The target is a DUF1059 domain-containing protein, possibly a single domain of it: MKTMTCKELGGQCDQELSAESWDEMVKVMTKHVMEKHPDVAKEMEKMHKQDPQKWGKEMKPKWNAAPDL

The starting binder is a nanobody (VHH): EVQLVESGGGLVQPGGSLRLSCAASGFTSPPLYMAWYRQAPGKGRELVAGIDDGGRTTYADSVKGRFTISRDNAKNTLYLQMNSLRPEDTAVYYCAAFQYDPRYSEISFHWGQGTLVTVSS

This is the structural model for those sequences.
Amino acid sequence: MKTMTCKELGGQCDQELSAESWDEMVKVMTKHVMEKHPDVAKEMEKMHKQDPQKWGKEMKPKWNAAPDL
Amino acid sequence: EVQLVESGGGLVQPGGSLRLSCAASGFTSPPLYMAWYRQAPGKGRELVAGIDDGGRTTYADSVKGRFTISRDNAKNTLYLQMNSLRPEDTAVYYCAAFQYDPRYSEISFHWGQGTLVTVSS
Repeated sequence: MKTMTCKELGGQCDQELSAESWDEMVKVMTKHVMEKHPDVAKEMEKMHKQDPQKWGKEMKPKWNAAPDL
Repeated sequence: EVQLVESGGGLVQPGGSLRLSCAASGFTSPPLYMAWYRQAPGKGRELVAGIDDGGRTTYADSVKGRFTISRDNAKNTLYLQMNSLRPEDTAVYYCAAFQYDPRYSEISFHWGQGTLVTVSS
């Protein structure tokens, strides 16, 4: 299990998010953003139209480097 | 291409009911998360209700007990049953969906055009 904050994943708050895998972290972060940060979700829509892989390419290495707890 | 089309909005008296629908097309796999948002004039969008691919629901406190979100994955359709409507519920209601393709680490968010709900006596 690894823990990262919303801000570390490109969001706006200090909420800690935890998951057992990268795919699970994508689900957790996206649900958090859609529920708590609709402005961030709208901005992510713009980014994904330009490059659907941009967020994943930037954040997956940070996930891989994060310590297991 | 992905499309989300809302319908079911209209004018209704306080205490009335409406059922919103969001027809989704163009998805290659079911979205992981779908939600209804609303936006009153001059305000930001707020979450009304969300439902994930396992059927878990989330509701804003202001609508709990009055609104019910549901999802028919076979028809790719999201619903919002709105009961006991109040003037404060007046807003444009938007359907939204999140999709993730782990094969390519591709993320997409989709928003509909919105349907107007007016609650007035």

The site is mostly helical. It runs from target W22 and D23, past K27, T30, K31, M34 and E35, to M44, E45 and H48, and includes a loop bearing P52 and Q53. Residues are numbered sequentially along each chain, without an antibody scheme. All structures and binding effects are computed, and none has been tested experimentally. Substitutions are always in the binder, and each design is compared with its parent sequence, the best one up to that point.

## Design 1: F98Y and F109K

Both substitutions lie in CDR3, where F98 rests on target T30 and F109 spans target T30, M34, A41, M44 and E45. Under this pair, predicted binding is far worse. No reliable complex emerges, so it is only an inference that lysine suits the largely nonpolar patch poorly, and the added hydroxyl at 98 may also contribute.

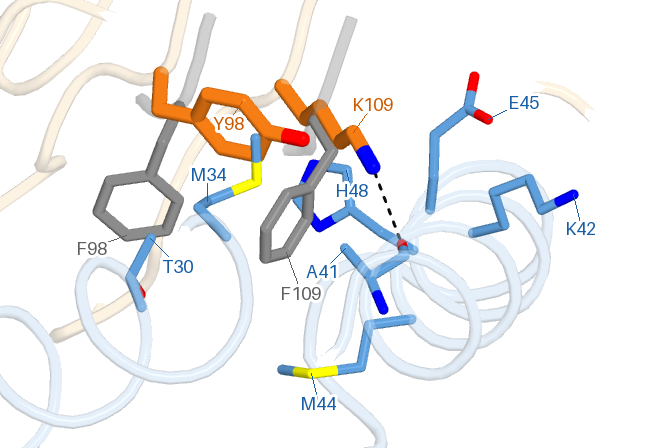
F109K and F98Y near target T30, M34 and M44, with old side chains gray, new ones orange and target residues blue. These views use one predicted model apiece and draw its polar contacts as dashes; some don't hold up in repeat predictions, and the text doesn't count them.

## Design 2: F98K and F109L

The same two rings, which share target T30, become lysine and leucine. Compared with the parent sequence, this is predicted to reduce affinity. The binder cannot be placed with confidence; removing both rings and putting a charge at 98 plausibly weakens the packing.

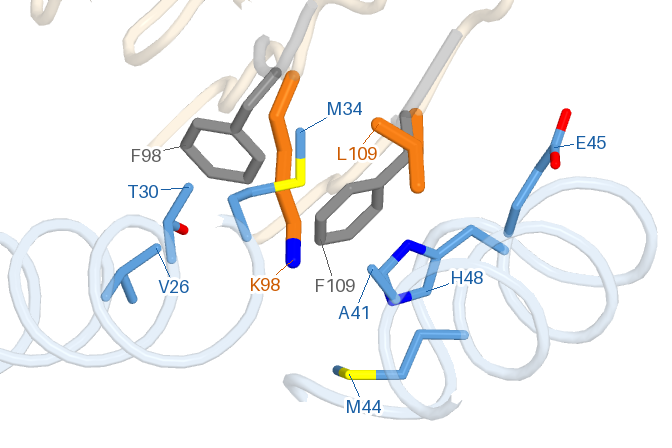
F109L and F98K near target T30, M34 and M44.

## Design 3: F98Y and Y100N

In CDR3, F98 touches target T30, while Y100 lies against target D23 and V26 and hydrogen-bonds to D23. With tyrosine and asparagine in their places, the binder likely ranks below the parent sequence. Its bound geometry is uncertain, though asparagine may be too short to replace the contacts of Y100.

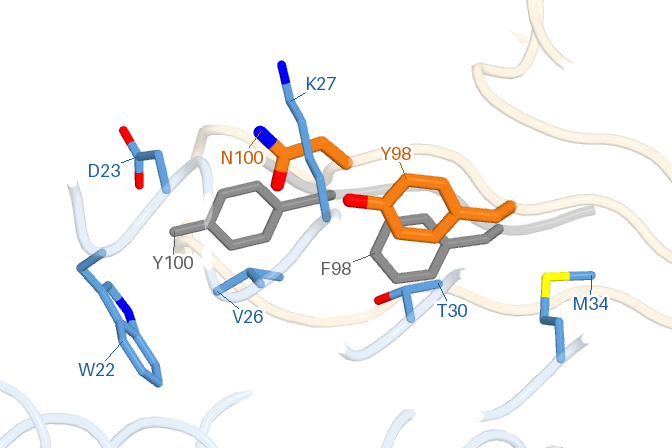
F98Y and Y100N near target D23, V26 and T30.

## Design 4: L32D, S108Y and F109L

L32 in CDR1 leans on target K27, S108 in CDR3 grazes target H48, and F109 covers the patch around target M34. As a result of the three substitutions, predicted affinity is gained, and this design becomes the parent sequence.

D32 adds a salt bridge to target K27, which binder F98 now also touches, and Y108 meets target P52. The smaller L109 keeps target M34, M44 and E45 but gives up T30 and A41. The charge pair and the ring against proline are plausible sources of the gain, although neither is isolated.

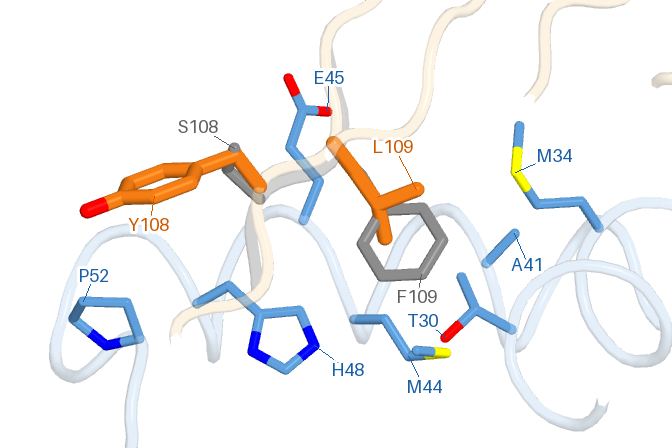
F109L and S108Y near target M34, M44, H48 and P52.

## Design 5: D32Y, Y100F and P102R

D32 pairs with target K27, Y100 hydrogen-bonds to target D23, and P102 in CDR3 only brushes that aspartate. Under these substitutions, modelled binding is worse. Y32 and F100 preserve the packing without the salt bridge or hydrogen bond, and R102 finds no stable partner. The binder shifts, and its new contacts, including a hydrogen bond from S105 to target D23, apparently fail to compensate.

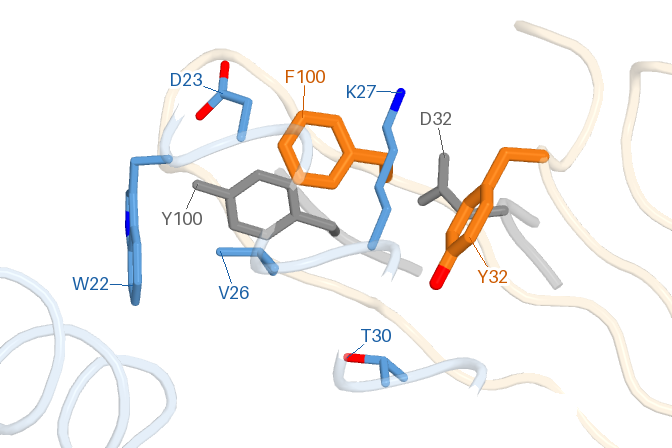
Y100F and D32Y near target D23, V26 and K27.

## Design 6: T58K and E106H

T58 in CDR2 hydrogen-bonds to target E35, and E106 in CDR3 lies along target P52 and Q53. The pair of substitutions is predicted to preserve affinity and is not carried forward. K58 still touches target E35, but loses the hydrogen bond and approaches the like-charged target K36. H106 keeps the loop contacts, while binder I107 loses its backbone bond to target P52. The contacts do not readily explain why these losses cost so little.

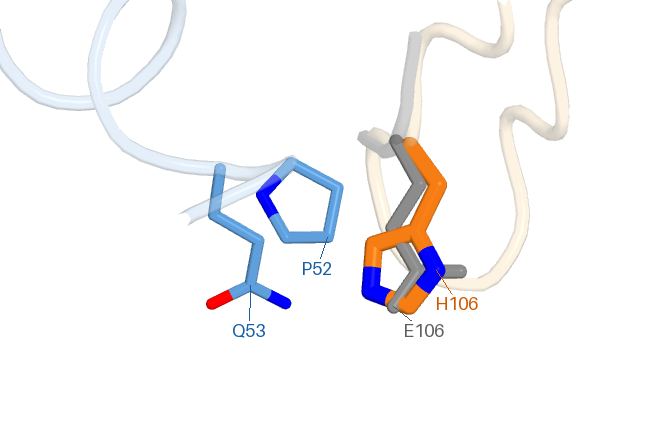
E106H beside target P52 and Q53.

## Design 7: S105D and L109E

S105 in CDR3 skims target W22, P52 and Q53, and L109 sits against target M34, M44 and E45. With both made acidic, the binder likely ranks alongside the parent sequence, which is retained. D105 hydrogen-bonds to target W22. E109 leaves target M34 but hydrogen-bonds to target H48 and the E45 backbone, so polar gains may offset lost nonpolar contact.

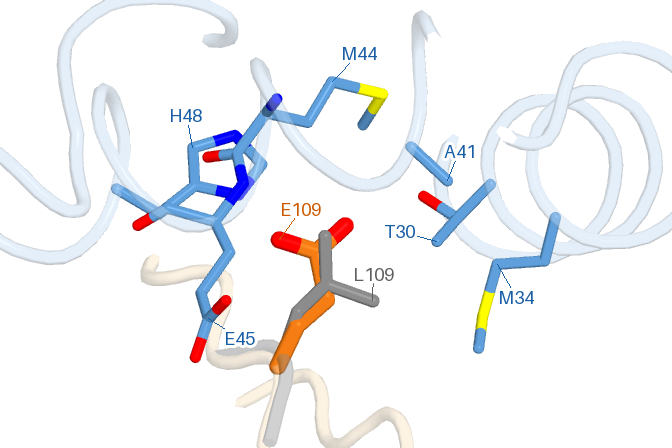
L109E near target M44, E45 and H48.

## Design 8: I107L and L109R

I107 in CDR3 fits against target V26, H48 and W55 and shares a backbone hydrogen bond with target P52, while L109 touches target M34, M44 and E45. As a result of the two substitutions, much predicted affinity is lost. No dependable bound arrangement is found. Altered branching at 107 or a bulky positive charge at 109 could unseat the loop.

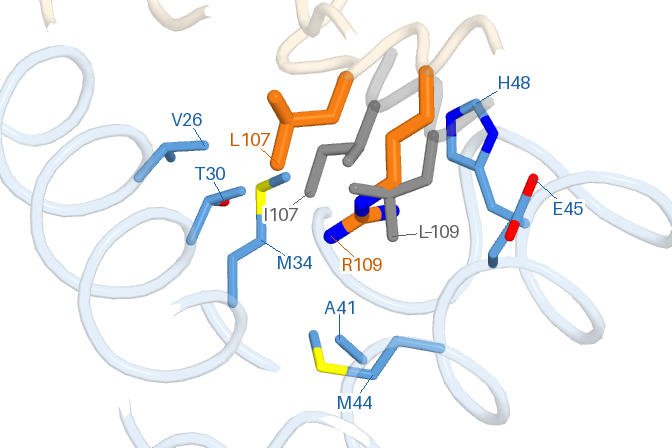
I107L and L109R near target V26, M34, M44 and H48.

## Design 9: D52N and I107M

Binder D52 in CDR2 forms a salt bridge with target K31, and I107 contacts target V26, H48 and W55. Under these substitutions, binding is expected to be worse. The complex is too uncertain to assign contacts, but neutral asparagine cannot keep a salt bridge, and flexible methionine may fit less snugly than isoleucine.

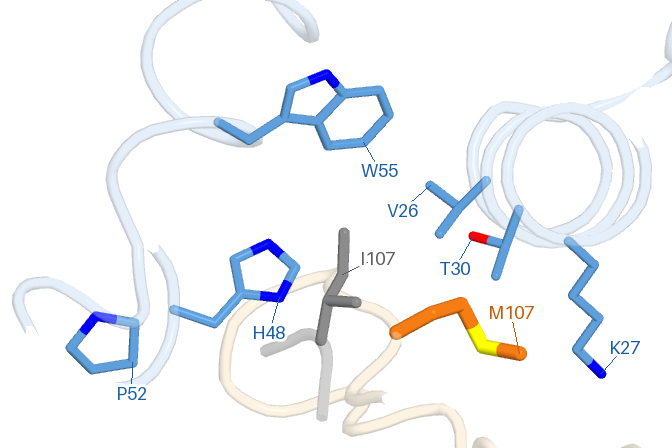
I107M near target V26, H48 and W55.

## Design 10: A96I and S105D

Both CDR3 residues make only marginal contact, A96 with target M34 and S105 with target W22, P52 and Q53. Compared with the parent sequence, the pair is predicted to enhance affinity, and both substitutions are carried forward. I96 reaches target M34, and D105 hydrogen-bonds to target W22, presumably through the indole NH. Binder D32 loses its packing against target K27 but keeps the salt bridge. Either new contact could account for the gain.

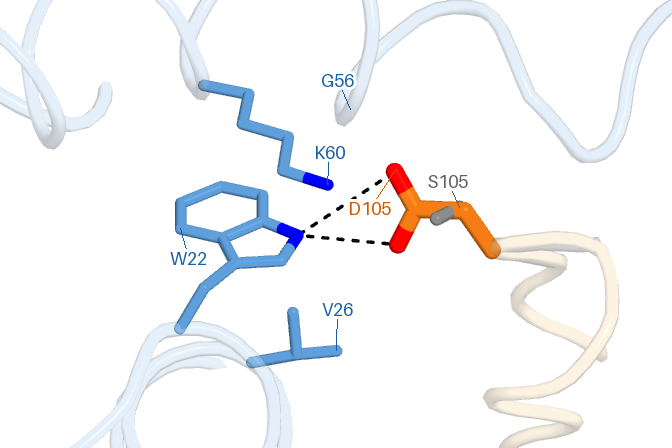
S105D beside target W22.

## Design 11: I96A and Y108H

I96 touches target M34, and Y108 rests on target P52. With alanine and histidine there, the binder likely ranks alongside the parent sequence, which stays unchanged. A96 scarcely reaches the methionine, whereas H108 keeps the proline contact. This suggests that bulk at 96 is dispensable and that D105 mattered more in design 10, unless H108 masks a loss.

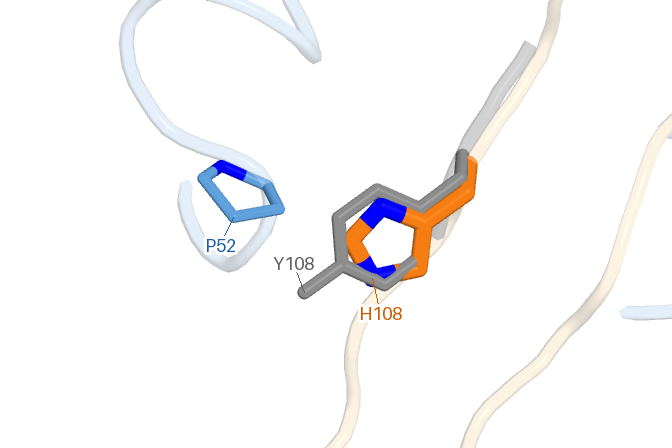
Y108H beside target P52.

## Design 12: F98M and E106D

F98 now contacts target K27, T30 and M34, and E106 lines target P52 and Q53. As a result of these substitutions, a large amount of computed affinity is lost. M98 keeps the same neighbours, but the shorter D106 moves to target W55 and the G56 backbone. Binder Y100, Y104 and D105 lose their hydrogen bonds to the target, which points to a wider disturbance of CDR3.

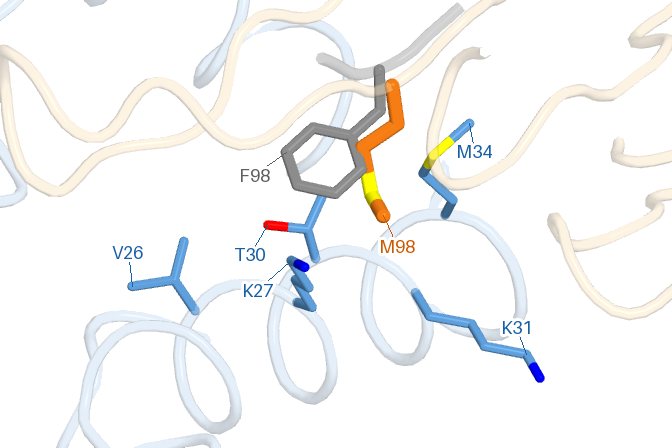
F98M near target K27, T30 and M34.

## Design 13: F98Y and E106V

The same positions change, F98 over target K27, T30 and M34 and E106 beside the target loop. Under this pair, predicted binding is far worse. V106 retains target P52 and Q53, whereas Y98 loses target K27 and binder L109 loses target M44. These modest changes hardly explain so large a drop, but every design replacing F98 has fared worse, consistent with a preference for phenylalanine.

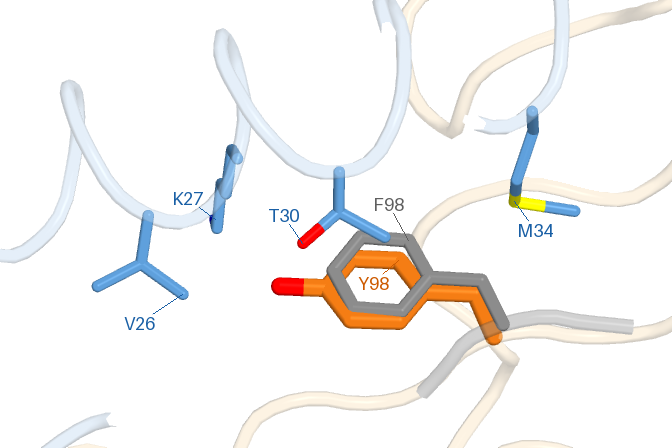
F98Y near target K27, T30 and M34.

## Design 14: R56S and L109K

R56 in CDR2 sits near the like-charged target K31, and L109 contacts target M34, M44 and E45. Relative to the parent sequence, the substitutions are predicted to reduce affinity. S56 removes the close positive charge, but K109 touches only target E45, and binder F98 also loses target M34. Uncovering the methionines probably outweighs any electrostatic relief.

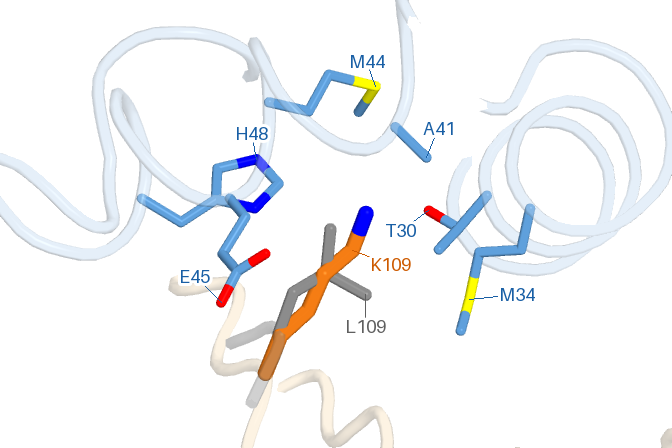
L109K near target M34, M44 and E45.

## Design 15: T58Y and L109F

T58 hydrogen-bonds to target E35, and L109 lies on target M34, M44 and E45. With both made aromatic, the binder likely ranks above the parent sequence, and it takes over that role.

Y58 lies against target E35 and hydrogen-bonds to its backbone, while the restored F109 regains target T30. In the binder framework, R45 gains a salt bridge to target E45 and L47 meets target M34, although Y37 loses packing contacts. The larger rings may cover the helical surface more fully, but their contributions cannot be separated.

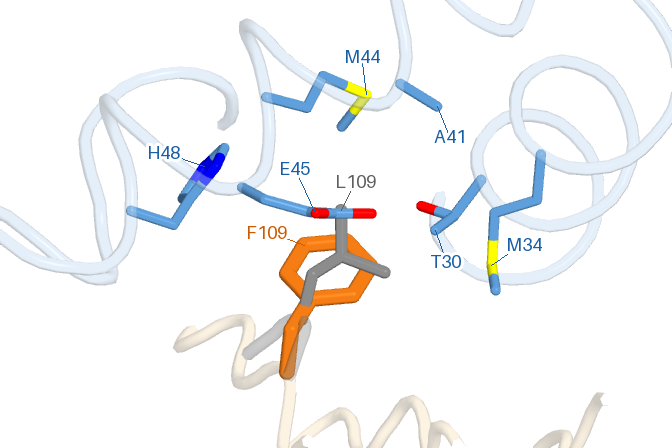
L109F near target T30, M34, M44 and E45.

## Design 16: Y58N and I96M

Y58 bonds to the backbone of target E35, and I96 touches target M34. As a result of replacing both, predicted affinity is lost. N58 and M96 keep those neighbours, but the hydrogen bond disappears, as do the newly gained contacts of binder R45 and L47. Tyrosine at 58 may therefore help seat the framework against the target.

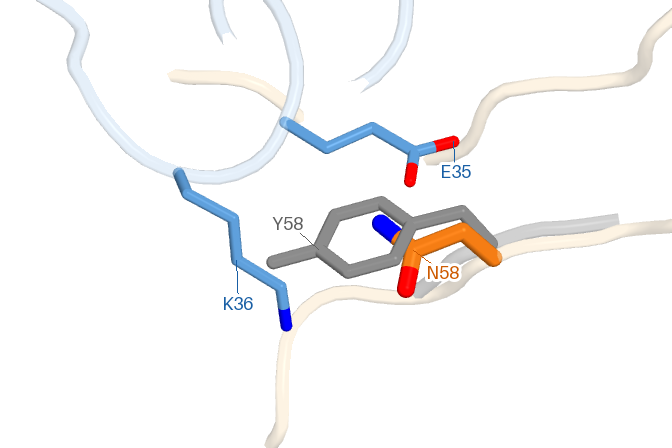
Y58N beside target E35 and K36.

## Design 17: D32W, E106K and F109H

D32 pairs with target K27, E106 lines the target loop, and F109 covers target T30, M34, M44 and E45. Under the three substitutions, modelled binding is worse. W32 spreads over target K27, T30 and K31 without a salt bridge, and K106 keeps the loop contacts. H109 trades target T30 and M34 for a hydrogen bond to H48. Binder Y33 and Y58 both lose their bonds to target E35, so broader contact at 32 seems insufficient compensation.

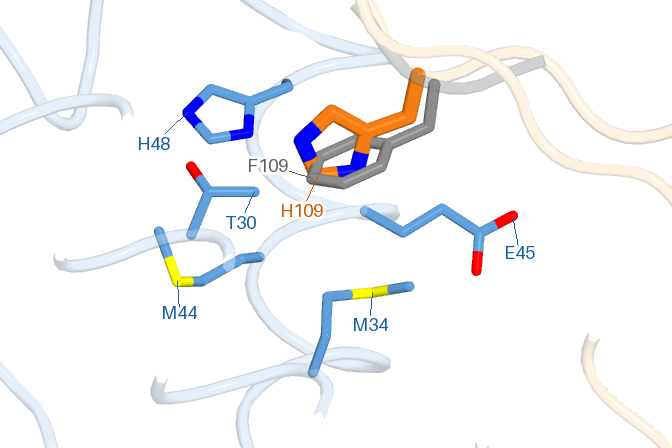
F109H near target M34, M44 and H48.

## Design 18: Y33K, D52Y and F109Y

Y33 in CDR1 contacts target K31 and M34 and hydrogen-bonds to target E35; D52 pairs with target K31, and F109 covers the methionine patch. Compared with the parent sequence, these substitutions are predicted to reduce affinity sharply. No trustworthy complex is obtained. Adding a lysine and removing an aspartate near target K31 may turn attraction into repulsion, and the hydroxyl at 109 may add to the cost.

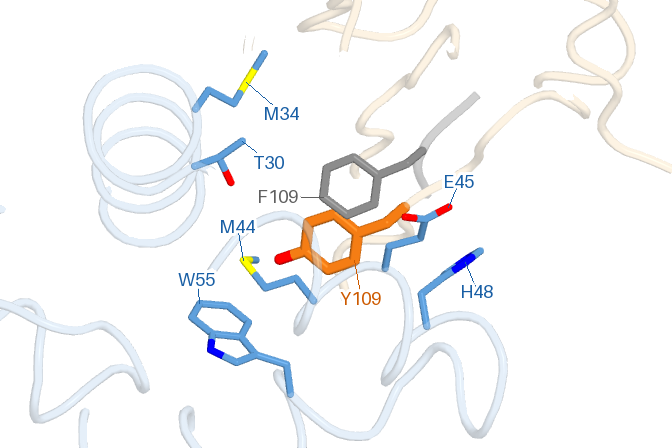
F109Y near target T30, M34 and M44.

## The resulting interface

The best sequence overall is that of design 15: EVQLVESGGGLVQPGGSLRLSCAASGFTSPPDYMAWYRQAPGKGRELVAGIDDGGRTYYADSVKGRFTISRDNAKNTLYLQMNSLRPEDTAVYYCIAFQYDPRYDEIYFHWGQGTLVTVSS

It differs from the start by L32D, T58Y, A96I, S105D and S108Y and is predicted to bind far better, with an interface modelled at moderate confidence.

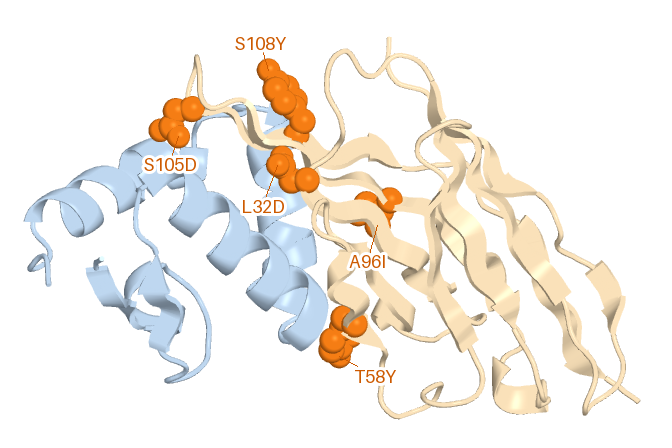
The whole final complex, with the target pale blue, the binder pale orange and side chains that differ from the start as orange spheres.

Because substitutions were made in groups, preferences at single positions remain inferences. The predictions favor a nonpolar centre in CDR3: phenylalanine at 98 against target K27 and T30, isoleucine at 107 against target V26 and H48, and phenylalanine at 109 over target M34 and M44, where leucine is also workable. Around this centre they favor aspartates at 32 and 52 to pair with target K27 and K31, and another at 105 to accept a hydrogen bond from target W22. Tyrosines combine packing with hydrogen bonding, at 33 and 58 toward target E35 and at 100 toward target D23. Binder positions 96 and 108 appear more tolerant.

The predictions argue against replacing binder F98 or I107, even conservatively, placing lysine or arginine at 109, and giving up the salt bridges and hydrogen bonds that surround the nonpolar centre.